The target, a DUF86 domain-containing protein: MSEKDKEYLLDILESIHKIKNYIKDIPDCDTFYSQEIIFDAVLMNFVVIGESVVKLSARITGKYKEIEWSKIKGLRNIIAHDYFGIDAEEIWQIIKNNLPIFENQIKPLLEK

The starting binder, an antibody Fv: VH: QVQLQESGPGLVKPSETLSLTCTVSGFSLTVPMDHWVRQAPGKGLEWLGVINHRGLTAYNTPFTSRLTISVDTSKNQFSLKLSSVTAADTAVYYCARDWLNVIEHWGQGTLVTVSS VL: EIVLTQSPDFQSVTPKEKVTITCRASQSVNTKLHWYQQKPDQSPKLLIKHASKLESGIPSRFSGSGSGTDFTLTINSLEAEDAATYYCQQSKKSQKTFGQGTKLEIK

In silico complex, binder last:
Amino acid sequence: MSEKDKEYLLDILESIHKIKNYIKDIPDCDTFYSQEIIFDAVLMNFVVIGESVVKLSARITGKYKEIEWSKIKGLRNIIAHDYFGIDAEEIWQIIKNNLPIFENQIKPLLEK
Amino acid sequence: QVQLQESGPGLVKPSETLSLTCTVSGFSLTVPMDHWVRQAPGKGLEWLGVINHRGLTAYNTPFTSRLTISVDTSKNQFSLKLSSVTAADTAVYYCARDWLNVIEHWGQGTLVTVSS
Amino acid sequence: EIVLTQSPDFQSVTPKEKVTITCRASQSVNTKLHWYQQKPDQSPKLLIKHASKLESGIPSRFSGSGSGTDFTLTINSLEAEDAATYYCQQSKKSQKTFGQGTKLEIK
Repeated sequence: MSEKDKEYLLDILESIHKIKNYIKDIPDCDTFYSQEIIFDAVLMNFVVIGESVVKLSARITGKYKEIEWSKIKGLRNIIAHDYFGIDAEEIWQIIKNNLPIFENQIKPLLEK
Repeated sequence: QVQLQESGPGLVKPSETLSLTCTVSGFSLTVPMDHWVRQAPGKGLEWLGVINHRGLTAYNTPFTSRLTISVDTSKNQFSLKLSSVTAADTAVYYCARDWLNVIEHWGQGTLVTVSS
Repeated sequence: EIVLTQSPDFQSVTPKEKVTITCRASQSVNTKLHWYQQKPDQSPKLLIKHASKLESGIPSRFSGSGSGTDFTLTINSLEAEDAATYYCQQSKKSQKTFGQGTKLEIK
């Protein structure tokens, strides 16, 4: 694994941790959406995650095919190019249900 | 309860700029996403564009060269400017407010006639 | 652009009838489809959001169904006050679009 790939994986984890911290006291989607600064900060960190995934070498993404790389890239594209098509309820579910799984998939890659 | 009211000139000359303001009243805890929609006499609803609290916009594609939507959060207002108007721009213009990507509140509408 | 095609364009109806209006999307909008009622000289009013969720204060004779490309608004036991034009609208894309409308009149 290249030093650049390690840097991109660390950037992904940092952004995941920022998202978790931003929403730690937010009980539901309506509150999440109404908190404009938090909502936009979360979206920006999903863009950072997606950009880092795009920059990962094909060796990494090809070796760990169980990780849903294309969905992560797709989310970044929606945020960057179709902002008023964003479904805040879907973002909230990604944070609650999918982000912990993704974090647990990324962490072991850095231990090797 | 949120209420929206359109205001501006009801008559605009061809080739000039149509300018409308929507004033929002009532307390809301929601982050505003606000729309302009128009309806030509006897015709259906036509979405024009949307703006958020920070001034980010999206416009209906045919209008991108002529349409400007802006927001003044200190006055609880957002506005529409449509340049180079023709008779085809004669319509009732509605402002509307969105929550979670669903338009829930509408103004009463204002008729703008484009005529010499 | 996602084109929404409603059917019928116009229907003359009798009170207490069941009325069905359809909306077909040119591509999938999942459940991001909403229904509005507009009475003459009035603003549109939200009836149904997300294909099937009845808006607060709307009578239970209104219902919606569908997902993807095919959607239905149903009025069970039509009342005279339901004479209006009905529009579907999609929010799947930033480019919002409305159907062309369905006008219901009372016989």

The site is largely helical. It presents the target's aromatic Y33, Y83 and F84 among its acidic D30, E36, D40, E89 and E90, with D82, I86 and D87 in loops. Binder residues are marked heavy or light, and numbering runs sequentially along each chain. Every structure and change in binding described here comes from computation, not measurement.

Heavy V50 lies against target F84. Is enlarging it, with heavy V50W, a good idea or a bad one? A bad one: predicted binding drops. The variant cannot be placed on the target reliably, so crowding by the tryptophan is only a guess. The starting design remains the incumbent, the best so far and the basis for the next variant.

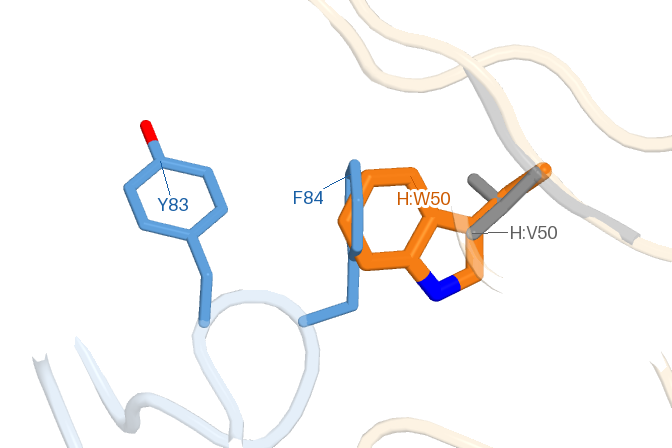
Heavy V50W is laid onto the earlier design's pose, with the old side chain gray, the new one orange, and target Y83 and F84 blue. Dashes in these pictures mark polar contacts in a single prediction; the text follows the consensus of the predictions, so the two can differ.

Heavy M33 also rests on target F84. With heavy M33H, would the binder hold on more firmly? Yes, far more firmly in the prediction, and this variant becomes the incumbent. Histidine touches the same residue, so the contacts alone do not explain the gain. Its compact ring may fit the phenylalanine better than flexible methionine does.

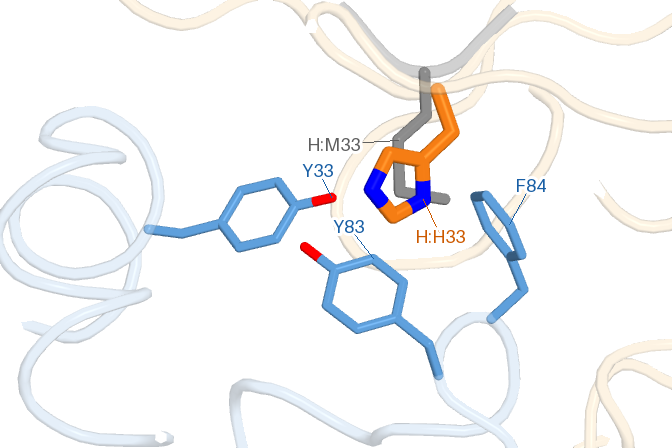
Heavy M33H is shown with target Y33, Y83 and F84.

Heavy L56 touches target Y83 and F84, heavy W99 meets target Y33, and light K32 forms salt bridges with target D87 and E90. Is heavy L56I + heavy W99Y + light K32S bad news? Yes, predicted binding suffers, and the incumbent stays. Heavy I56 keeps only target F84, while the other new residues make no lasting contact. Losing the salt bridges is a plausible cause, but the substitutions cannot be separated here.

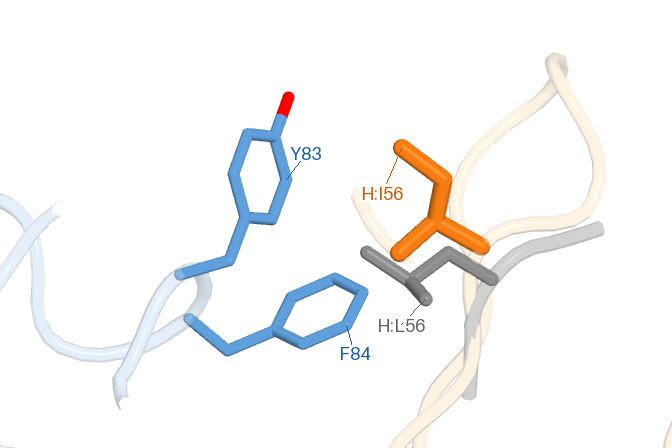
Heavy L56I is shown with target Y83 and F84.

Heavy L100 leans on target Y33. Is the heavy L100K variant worse at binding than the incumbent? No, it is predicted to be better, and it takes over. The lysine lies along target Y33 and A88 and forms salt bridges with target D30 and E89. Nearby, heavy V31 reaches target Y33 and heavy W99 hydrogen-bonds to target D30. Lysine probably suits this spot because its hydrocarbon stem preserves the packing while its charged tip reaches the acids.

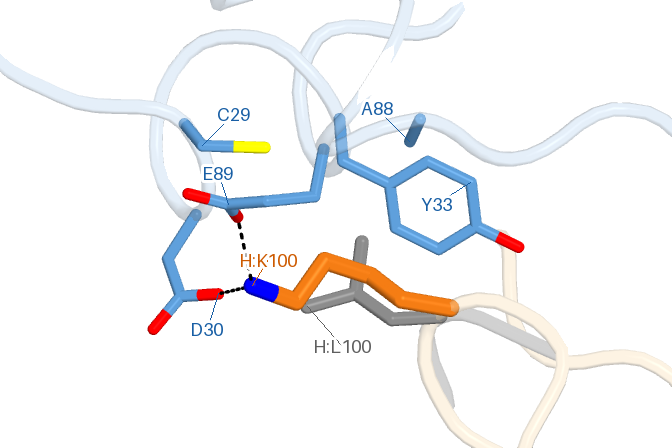
Heavy L100K is shown with target D30, Y33, A88 and E89.

Heavy P32 has no stable target contact, light S91 grazes target G85, and light K96 hydrogen-bonds to the backbone of target F84. How does heavy P32G + light S91R + light K96R compare with the incumbent? It is expected to outperform it, and all three substitutions carry forward.

Light R91 forms a salt bridge with target D87, light R96 keeps the backbone bond, and heavy G32 brushes target Y33. Heavy N101 gains a bond to the backbone of target I86, and heavy K100 shifts its packing from target A88 to E89. The new charge pair may help, though no substitution can take sole credit.

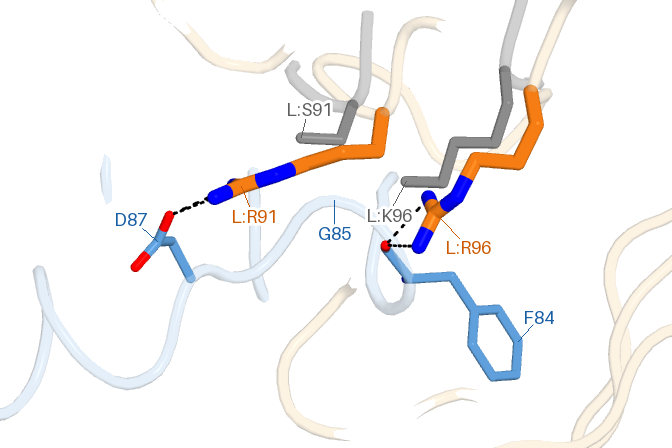
Light K96R and light S91R are shown with target F84, G85 and D87.

Heavy L56 still touches target Y83 and F84. What does heavy L56I do on its own? It leaves predicted binding about the same and is not kept. Isoleucine retains target F84 but loses Y83, which gains a hydrogen bond from heavy N52, perhaps in compensation.

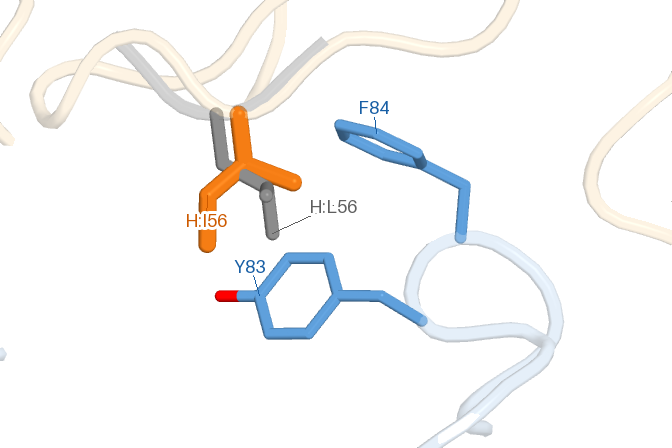
Heavy L56I is shown beside target Y83 and F84.

Light S94 hydrogen-bonds to target D82 and to the backbone of target D82, F84 and G85, and it nestles against that phenylalanine. Is light S94R a good idea or a bad one? A very bad one: predicted binding falls sharply, and serine stays. Arginine only skims target D82, and new heavy-chain contacts with target Y83 and D30 do not make up the loss. Even beside an acid, a long positive side chain apparently cannot replace a small hydroxyl fitted against the backbone.

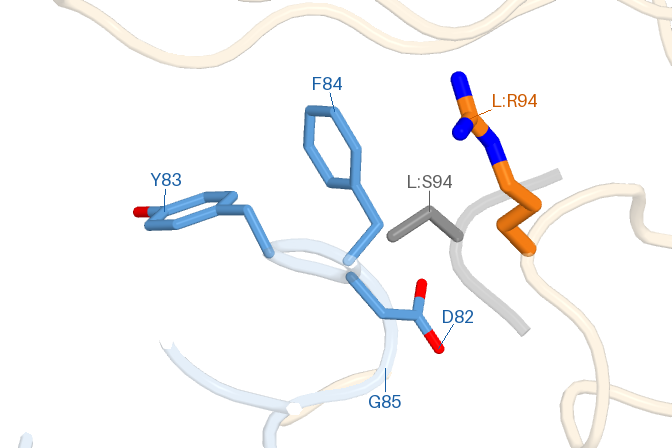
Light S94R is shown with target D82, Y83, F84 and G85.

Heavy V31 contacts target Y33 and S34, heavy G32 brushes target Y33, and light R96 bonds to the backbone of target F84. Would heavy V31Y + heavy G32Y + light R96T grip more firmly? No, less firmly in the prediction, so the incumbent stands.

Heavy Y31 meets target S34 and E36, but heavy Y32 and light T96 find no steady partner. Light S94 loses its bonds to the backbone of target D82 and F84, and the salt bridge with target D87 passes from light R91 to light K32. The disturbed light-chain network may be responsible.

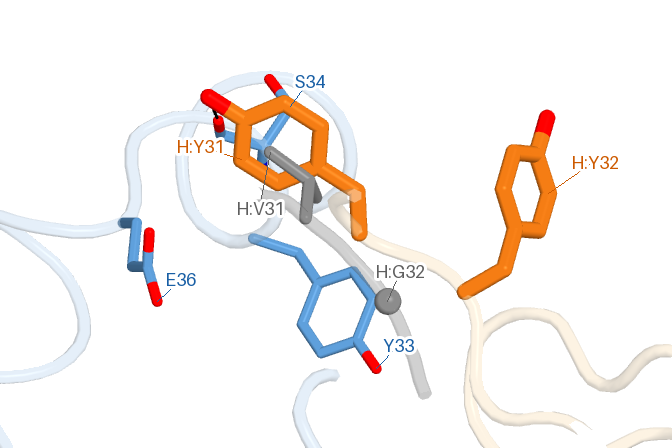
Heavy V31Y and heavy G32Y are shown with target Y33, S34 and E36.

Heavy T57 scarcely reaches target F84. Is heavy T57I bad news? No, the prediction is neutral, and the incumbent is unchanged. Isoleucine is just as peripheral, which probably explains the indifference, although heavy V31 slips off target Y33.

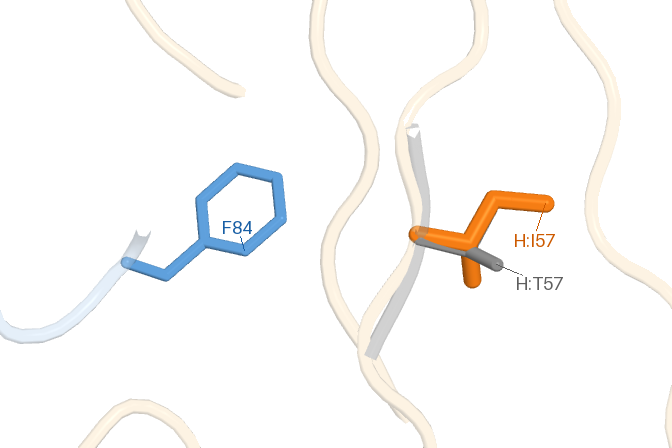
Heavy T57I is shown with target F84.

Heavy R54 forms a salt bridge with target D40. Is the heavy R54Q variant a worse binder than the incumbent? No, they are predicted to be comparable, and arginine stays. Glutamine only grazes target D40, so this bridge seems to add little, perhaps because pairing the charges barely repays the cost of shedding their water.

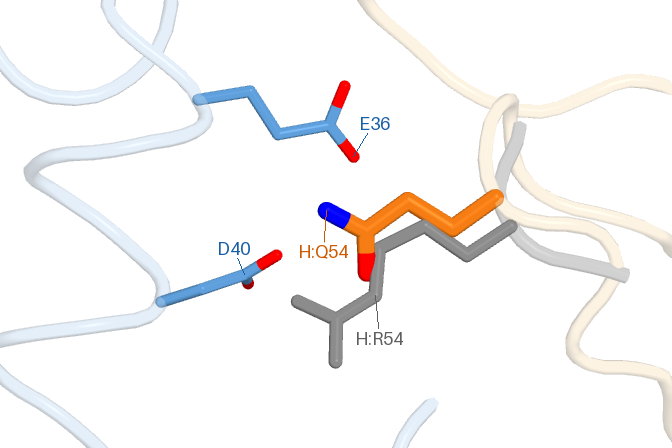
Heavy R54Q is shown with target E36 and D40.

Heavy V31 touches target Y33 and S34, heavy N52 flanks target F84, and light S94 bonds to target D82, F84 and G85. What follows from heavy V31G + heavy N52V + light S94Y? Greatly reduced predicted binding, so none is kept. Heavy V52 still meets target F84, but heavy G31 hardly reaches target Y33, and light Y94 only skims target D82 and F84. Losing the serine's hydrogen bonds is the likeliest cause, though the other substitutions may contribute.

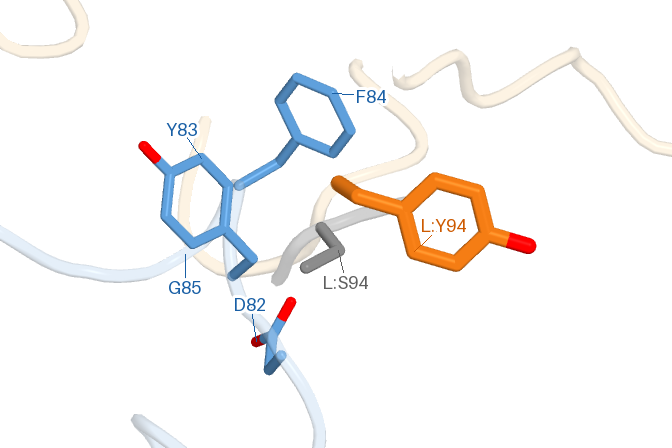
Light S94Y is shown with target D82, Y83, F84 and G85.

Heavy H53 hydrogen-bonds to target E36, heavy K100 pairs with target D30 and E89, and light S94 bonds to target D82, F84 and G85. Is heavy H53Y + heavy K100L + light S94R a good idea or a bad one? A bad one: predicted binding drops steeply, and the incumbent remains. Heavy Y53 preserves the bond to target E36, heavy L100 keeps target Y33 without the salt bridges, and light R94 makes only glancing contact. Both of those losses probably count, since each matches an earlier single-substitution comparison.

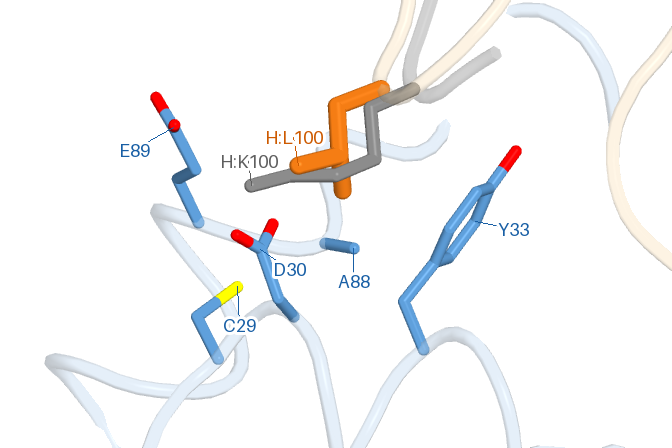
Heavy K100L is shown with target D30, Y33, A88 and E89.

Heavy W99 rests on target Y33 and S34. Would heavy W99Y alone hold the target more firmly? No, about as firmly as before in the prediction, so tryptophan stays. Tyrosine keeps target Y33 and hydrogen-bonds to target D30, suggesting that either ring serves. With heavy L56I also neutral alone, suspicion for their earlier joint loss falls on light K32S, although the incumbent has changed since then.

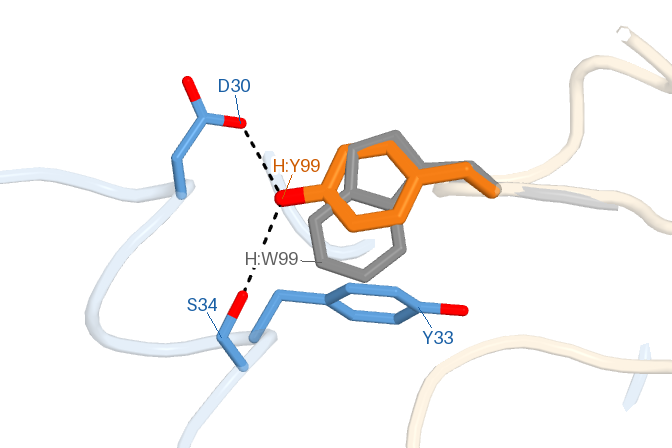
Heavy W99Y is shown with target D30, Y33 and S34.

Heavy V31 sits against target Y33 and S34. Is heavy V31I bad news? No, predicted binding holds steady, and valine is retained. Isoleucine touches only target S34, so its extra carbon seems to find nothing useful to fill.

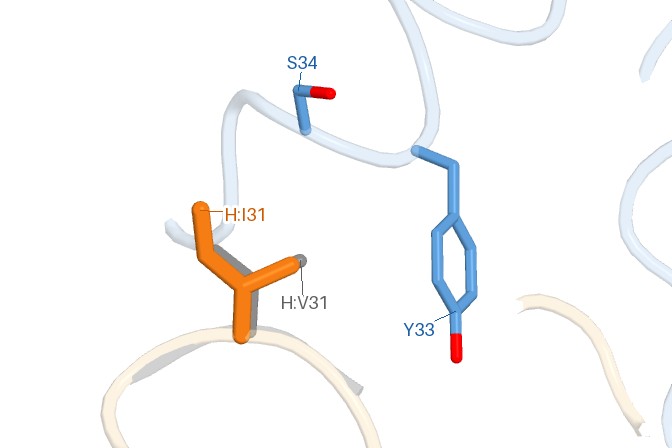
Heavy V31I is shown with target Y33 and S34.

Heavy N101 hydrogen-bonds to the backbone of target I86. Is the heavy N101Y variant worse than the incumbent? Yes, it is predicted to bind less well and is set aside. Tyrosine touches target Y33, I86, D87 and A88 and bonds to the backbone of target I86 and A88. However, heavy K100 loses its packing and salt bridge with target E89. A residue can apparently add contacts yet cost more by disturbing its neighbor.

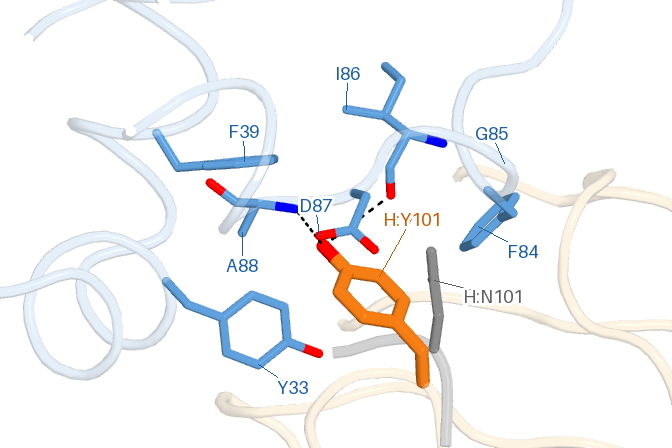
Heavy N101Y is shown with nearby target residues, including Y33, I86, D87 and A88.

The best design overall carries heavy P32G + heavy M33H + heavy L100K + light S91R + light K96R. It is predicted to bind far better than the start, and its interface is modelled with confidence.

Its sequence: VH: QVQLQESGPGLVKPSETLSLTCTVSGFSLTVGHDHWVRQAPGKGLEWLGVINHRGLTAYNTPFTSRLTISVDTSKNQFSLKLSSVTAADTAVYYCARDWKNVIEHWGQGTLVTVSS VL: EIVLTQSPDFQSVTPKEKVTITCRASQSVNTKLHWYQQKPDQSPKLLIKHASKLESGIPSRFSGSGSGTDFTLTINSLEAEDAATYYCQQRKKSQRTFGQGTKLEIK

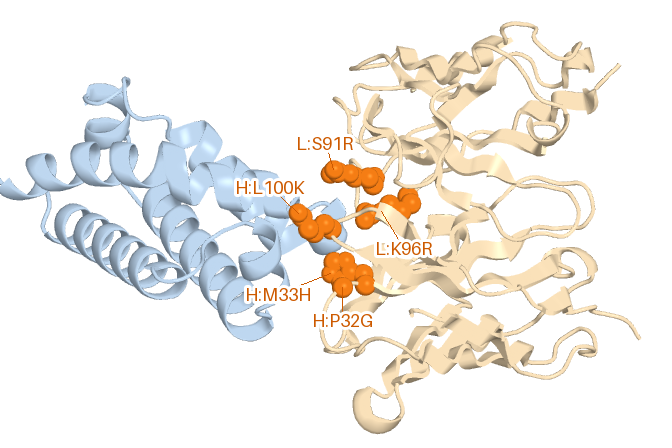
The whole final complex is shown with the target pale blue, the binder pale orange, and side chains that differ from the start as orange spheres.

The predictions favor a binder that surrounds target F84 and hydrogen-bonds to the backbone around it. The clearest preferences are histidine over methionine at heavy 33 and a small serine at light 94. Heavy V50, N52, L56 and A58 complete the packing around the ring, while light R96 and heavy N101 supply further backbone bonds.

They also favor well-placed positive charge, most clearly lysine at heavy 100 between target D30 and E89. Light R91 and light K32 pair with target D87 and E90 respectively, though neither is tested alone. Heavy 99 accepts tryptophan or tyrosine against target Y33, and heavy 31, 54, 56 and 57 tolerate the single substitutions tried. The changes to avoid are bulky rings at heavy 50 or heavy 101, removal of the charge at heavy 100 and, above all, a large side chain at light 94.